Designing a nanobody against ribosomal protein uL23

The target is bacterial uL23, a protein of the large ribosomal subunit. The binder is a nanobody, a single antibody domain, numbered here sequentially along its chain.

Target sequence: MKDPRQVLRTLLISEKSLASRAKNNDYVFEVDRNANKIDIKNAIEKLYNVKVEKVMTMNNPGKQRRMGRYRPGYTPEWKKAIVKLAKDQKIQEFENL

Starting nanobody: QVQLQESGGGLVQPGGSLRLSCAASGRSISTYNMSWFRQAPGKEREFVAVASKGGGDTFYADSVQGRFTVSRDDAKNTVYLQMNSLKPEDTAVYYCAIIARDESGYLRWYWGQGTQVTVSA

The predicted pose of the binder on its target:
């Protein structure tokens, strides 16, 4: 089982992710490309002591740097996870504290 | 460890402009999404804007869309918030923030000390 601290890379914050948190009780993470849904669920439940209801993952393509032309050193592909918590659960570490 | 220090706040008339700066030290910001939040008296801290790492997209709260512009200069380790068409409801302490790992490897918020913005006639 993967080390939970290596599975989660960062929390993704945007107007869209905050709206989705309010509407659907989910949190959006960048995660290790090699992590599967089980790894992600276990990591969040162990690190933040919450119950995860559902995990969705998707691979996002890397982005080219915008300097007017294509350059070597593309940002790598990355994996996004949308993690829905069980009813009435919140990750307090990520609330407005 | 990362330390964030905001500056550029002040008193401004409605319709005016201010530019906030957030200088980071201890870590390069080049690999972090840099966020702005604000907190008005008696209210919870709310999201304002984010400048994504790697020259990525910017995102804004609906209440500031079209009036505020976030930008970053990774070489100077600094993020900026240009605030135009300021309204009294923009009055708040403005905080710069990142999510990064602590010494135990847990993701957490790191916050600056804040800079006061007051918009009044």
């Amino acid at each position: 089982m993967k080390d939970p601290r290596q599975v989660l890379r960062t929390l993704l914050i945007s107007e869209k992710s905050l709206a989705s948190r309010a509407k659907n009780n989910d949190y959006v993470f960048e995660v290790d490309r090699n992590a599967n849904k089980i790894d992600i669920k276990n990591a969040i439940e162990k690190l933040y002591n919450v119950k995860v209801e559902k995990v969705m993952t998707m691979n996002n393509p890397g982005k080219q740097r915008r300097m007017g032309r294509y350059r070597p050193g593309y940002t790598p592909e990355w994996k996004k996870a949308i993690v829905k918590l069980a009813k009435d659960q919140k990750i307090q570490e990520f609330e407005n504290l | 460890q990362v330390q964030l220090q905001e500056s550029g706040g002040g008193l401004v008339q409605p319709g005016g402009s201010l530019r906030l700066s957030c200088a980071a030290s201890g870590r390069s910001i080049s690999t972090y999404n840099m966020s702005w939040f604000r907190q008005a008296p008696g209210k919870e801290r709310e999201f304002v804007a984010v400048a994504s790492k790697g020259g990525g997209d910017t995102f804004y709260a609906d209440s500031v869309q079209g009036r505020f512009t976030v930008s970053r200069d990774d070489a100077k380790n600094t993020v900026y918030l240009q605030m135009n068409s300021l309204k009294p409801e923009d009055t708040a302490v403005y905080y710069c923030a990142i999510i990064a790992r602590d010494e135990s490897g847990y993701l957490r918020w790191y916050w600056g000390q804040g800079t006061q913005v007051t918009v009044s006639a």

The site on the target combines nonpolar residues, including L8, L11, I13, F94 and L97, with charged ones such as R5, E30 and E93. All structures and binding changes described here are a model's predictions, not laboratory observations. Each design makes replacements in the parent sequence, the best nanobody found up to that point.

We begin with L107→W in CDR3. The leucine packs against the target's L8, T10 and F94, and its backbone hydrogen-bonds to the target's Y48. Predicted binding is much weaker. The model cannot place this variant reliably, perhaps because tryptophan fits poorly into the space leucine fills.

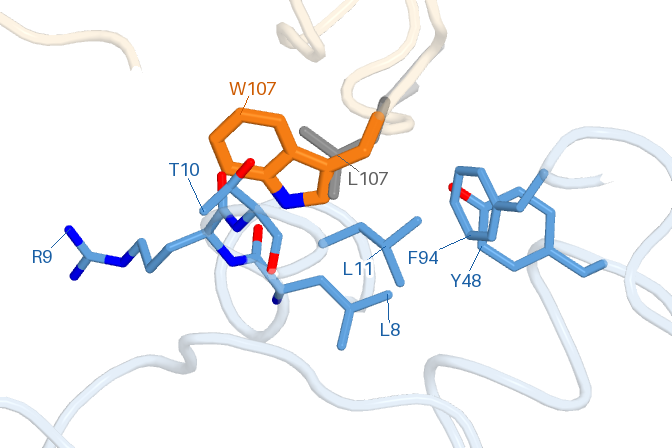
L107→W laid onto the parent's pose near target L8, T10, Y48 and F94, with the old side chain gray, the new one orange and the target blue. These views use one predicted model apiece and draw its polar contacts as dashes; the text follows the consensus of the predictions, so the two can differ.

S52→D changes a CDR2 serine with no stable contact to the target. Predicted affinity rises, and D52 enters the parent sequence. The aspartate makes no lasting contact either, so the contacts do not explain the gain.

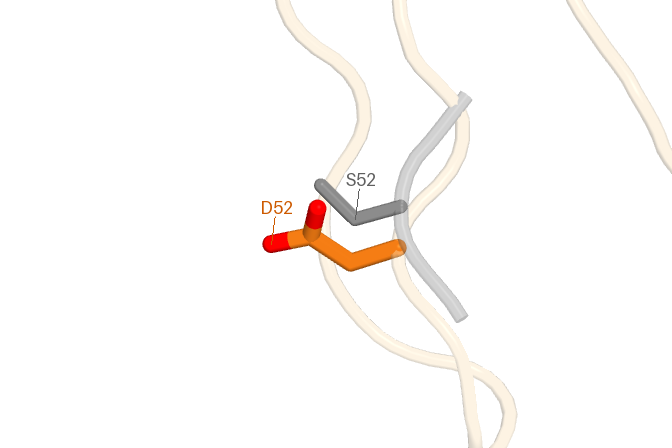
S52→D, with no target residue near enough to draw.

L107→F alters the leucine now lying against the target's L8, R9, T10 and F94. Predicted affinity falls sharply. No dependable binding arrangement emerges, which suggests that being hydrophobic is not enough here: a rigid ring may be the wrong shape.

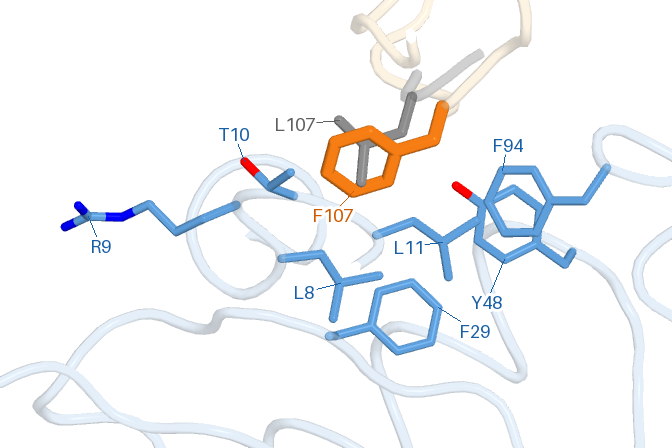
L107→F beside target L8, T10, F29 and F94.

In W109→K, the residue replaced is a CDR3 tryptophan resting on the target's I13, F94 and L97. The result is far weaker predicted binding. The complex becomes uncertain, probably because a charge loses favorable contact with water when pressed against this nonpolar patch.

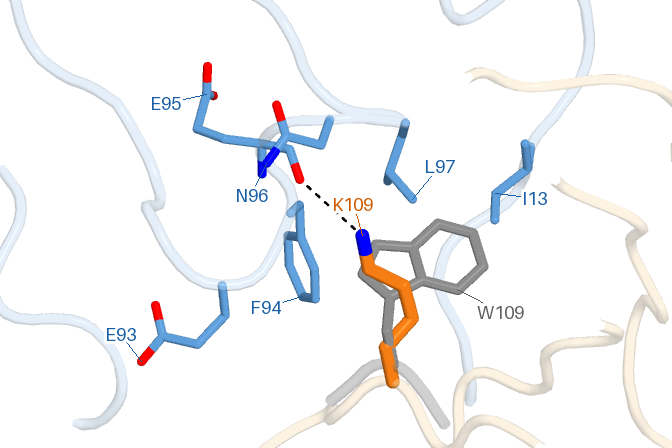
W109→K beside target I13, F94 and L97.

G105→Q adds a side chain to a CDR3 glycine that only grazes the target's R5. Predicted affinity drops steeply. The model finds no convincing placement. Glycine permits backbone angles that other residues resist, and the loop may need them.

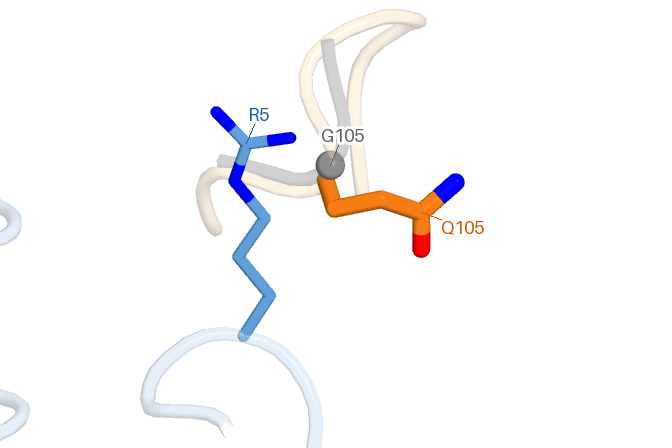
G105→Q beside target R5.

The next design combines I99→E and W109→E in CDR3. The isoleucine touches the target's L11 and F94, and the tryptophan its I13, F94 and L97. Predicted binding is much weaker, and the nanobody's position is unresolved. Both replacements put charge against hydrocarbon, a likely penalty, though their shares cannot be separated.

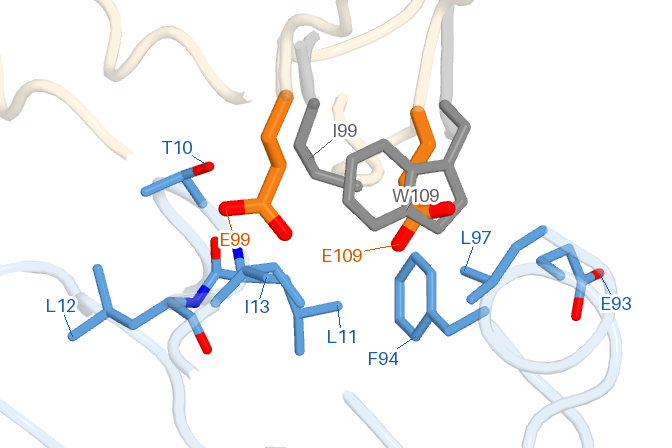
I99→E and W109→E laid onto the parent's pose near target L11, I13, F94 and L97.

N33→R and L107→N come together. The CDR1 asparagine brushes the target's L12, while the leucine lies on its L8, R9, T10 and F94. There is a large fall in predicted affinity, with no trustworthy complex. Losing the leucine's packing could be enough, but the arginine may contribute.

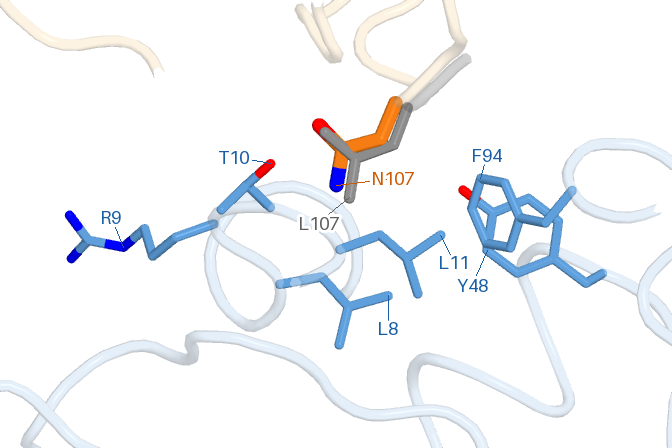
L107→N laid onto the parent's pose near target L8, T10 and F94.

I99→N with G105→L replaces the isoleucine on the target's L11 and F94 and the glycine near its R5. Predicted binding is far weaker. The model settles on no clear arrangement. Lost nonpolar packing, a strained loop or both could be responsible.

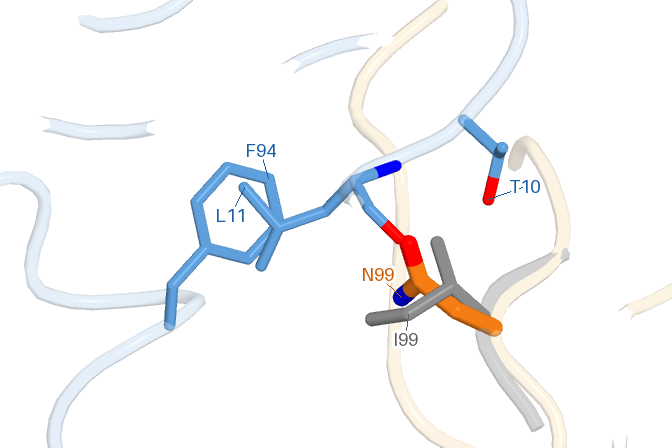
I99→N laid onto the parent's pose near target T10, L11 and F94.

Y106→R changes a CDR3 tyrosine that leans on the target's R5 and L47. Predicted binding is stronger, so R106 is carried forward. The arginine packs against the target's L47 and Y48 and forms a salt bridge with its E93. Its long stem and charged tip probably suit this mixed surface. Nearby, the nanobody's R101 gains packing on target R5, while its S104 loses a backbone hydrogen bond to that residue and its L107 loses contact with target R9.

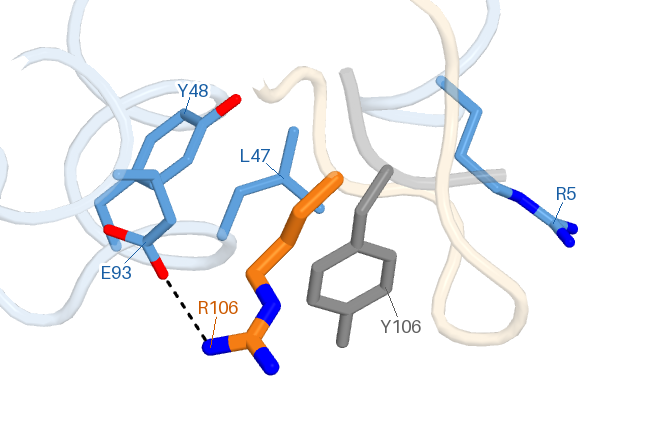
Y106→R beside target R5, L47, Y48 and E93.

L107→I swaps in an isomer where leucine meets the target's T10 and F94 and bonds through its backbone to the target's Y48. Predicted affinity falls a long way, and the docking is unreliable. Isoleucine has the same volume but branches closer to the backbone, so shape appears to matter as well as size.

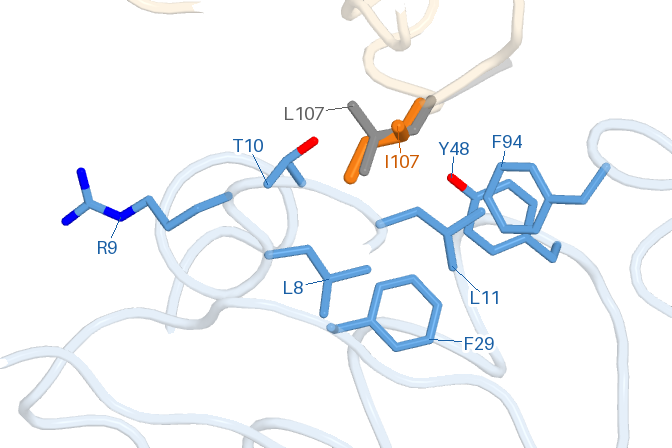
L107→I beside target T10, F29, Y48 and F94.

Now L107→I is paired with R108→F. The leucine has the same contacts as before, and the CDR3 arginine lies against the target's E93. Predicted binding is much weaker than the parent's. Here I107 packs on the target's L8, T10, F29 and F94 and keeps the backbone bond, while F108 still touches target E93. The nanobody's I99 gains contact with target I13, and its R101 loses packing on target R5. These contacts do not readily explain the loss, but L107→I alone also causes a large one.

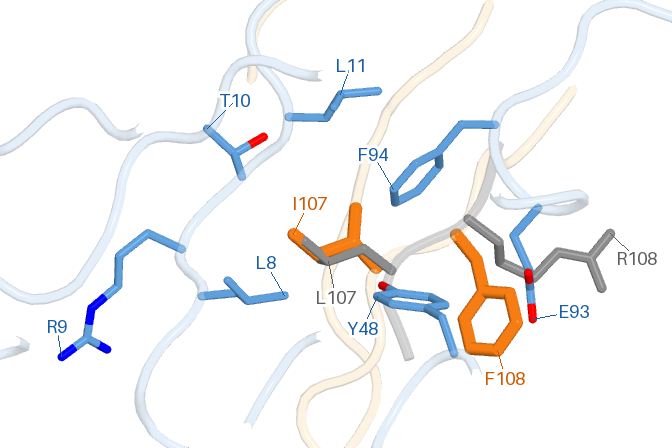
L107→I and R108→F beside target L8, T10, E93 and F94.

K53→H and R108→L replace a CDR2 lysine that forms a salt bridge with the target's E30 and the arginine on its E93. Predicted affinity falls. L108 retains its contact, but H53 has no steady partner. Histidine is shorter and mostly neutral, making the lost bridge a plausible cause, although the leucine could also matter.

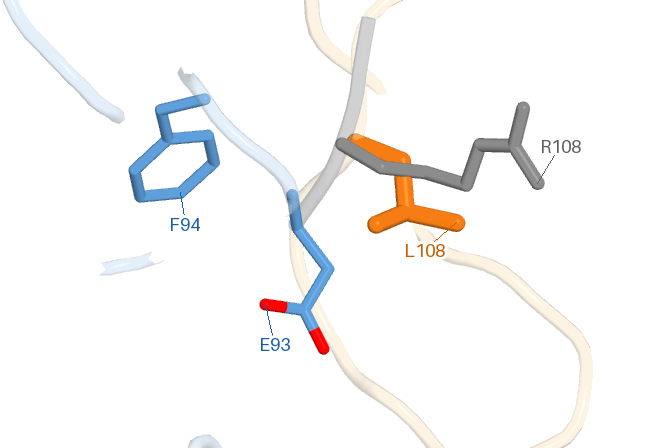
R108→L beside target E93 and F94.

K53→T changes only the lysine paired with the target's E30. Predicted binding is weaker. Threonine, short and uncharged, makes no stable contact, which supports the inference that the salt bridge is useful.

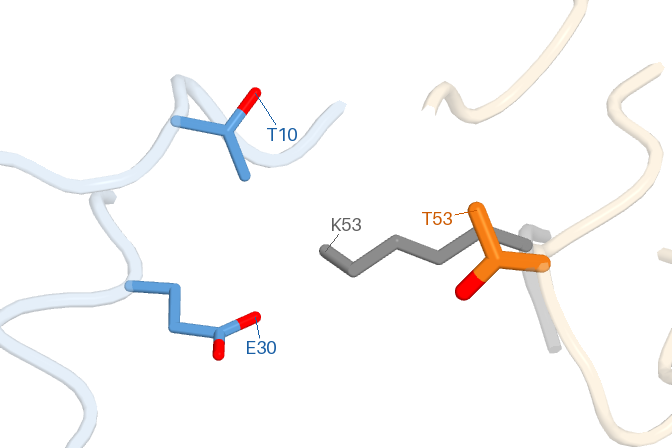
K53→T with target T10 and E30.

K53→R with W109→F alters that same lysine and the tryptophan now on the target's I13 and F94. Predicted affinity rises, and both replacements join the parent sequence. R53 preserves the bridge to target E30, F109 covers the target's I13, F94 and L97, and the nanobody's I99 also reaches target I13. Each position keeps its chemical character, but neither can be credited alone.

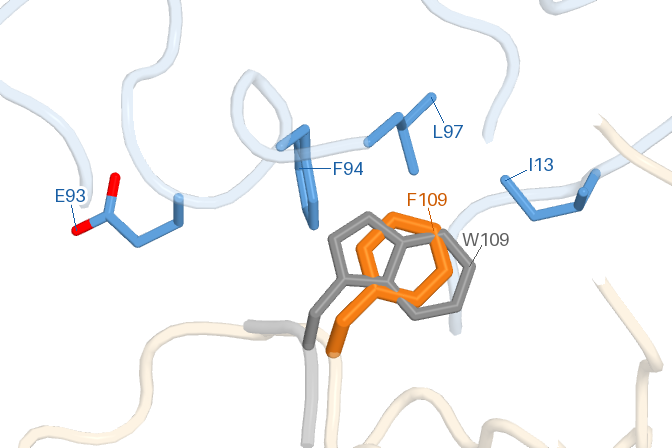
W109→F beside target I13, F94 and L97.

L107→H replaces the leucine, which in this parent contacts the target's R9, T10, F29 and F94. Predicted affinity falls greatly. Histidine packs on the target's L8, R9, T10 and F94, keeps the backbone bond to its Y48, and adds a hydrogen bond to the backbone of its R9. Contact with target F29 is lost. The new bond apparently cannot compensate for putting a flat, polar ring in leucine's place.

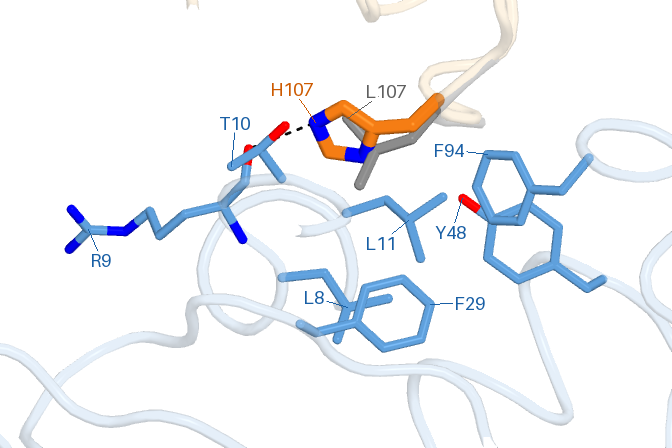
L107→H beside target R9, T10, F29 and F94.

F109→V shrinks the side chain on the target's I13, F94 and L97. Predicted binding is stronger, and V109 is kept. Valine holds on to target F94 and L97 but leaves I13. In the nanobody's framework, W111 gains packing on target N96, while R45 loses it on target L97. This position seems to need nonpolar character more than bulk, and a smaller residue may let its neighbors settle closer.

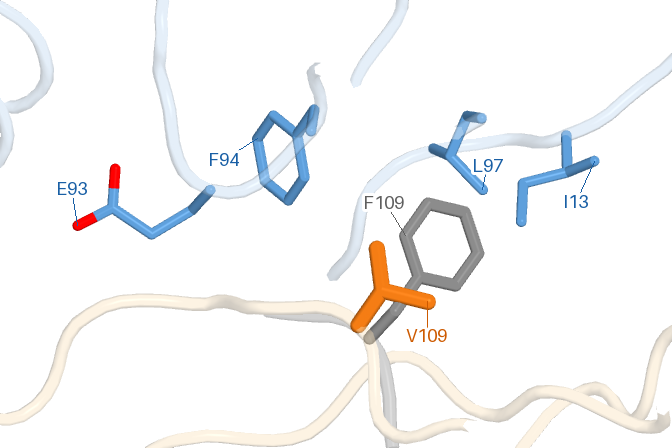
F109→V beside target I13, F94 and L97.

This design is the best overall, carrying S52→D, K53→R, Y106→R and W109→V. Its predicted binding is far stronger than that of the starting nanobody, and its interface is modelled with confidence.

Final nanobody: QVQLQESGGGLVQPGGSLRLSCAASGRSISTYNMSWFRQAPGKEREFVAVADRGGGDTFYADSVQGRFTVSRDDAKNTVYLQMNSLKPEDTAVYYCAIIARDESGRLRVYWGQGTQVTVSA

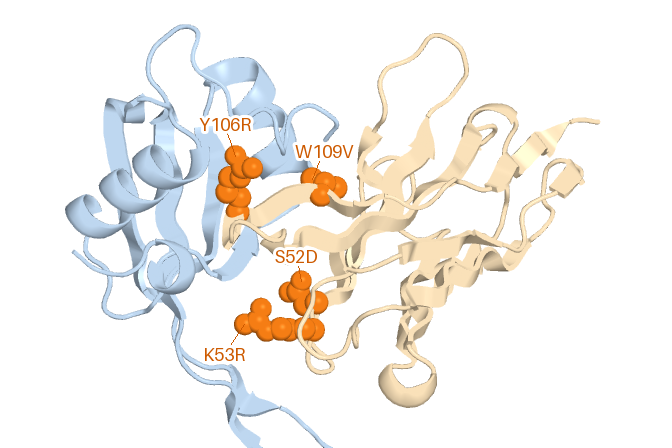
The final complex, with the target pale blue, the nanobody pale orange and the changed side chains as orange spheres.

For this target, the predictions favor a closely fitted nonpolar center on the binder. Leucine at 107 lies against the target's T10, F29 and F94, and valine at 109 against its F94 and L97. The binder's I99 covers target L11 and I13, though it is replaced only alongside other residues. Its framework F37, F47 and W111 extend the packing but remain untested.

Around that center, the predictions favor long, positive side chains facing the target's acids: arginine or lysine at binder position 53 for target E30, and arginine at 106 for target E93. Aspartate at 52 is favored for reasons the contacts do not reveal. They argue against rings, polar groups or even isoleucine at 107, charge at 109, shorter neutral residues at 53, and probably anything that displaces glycine at 105.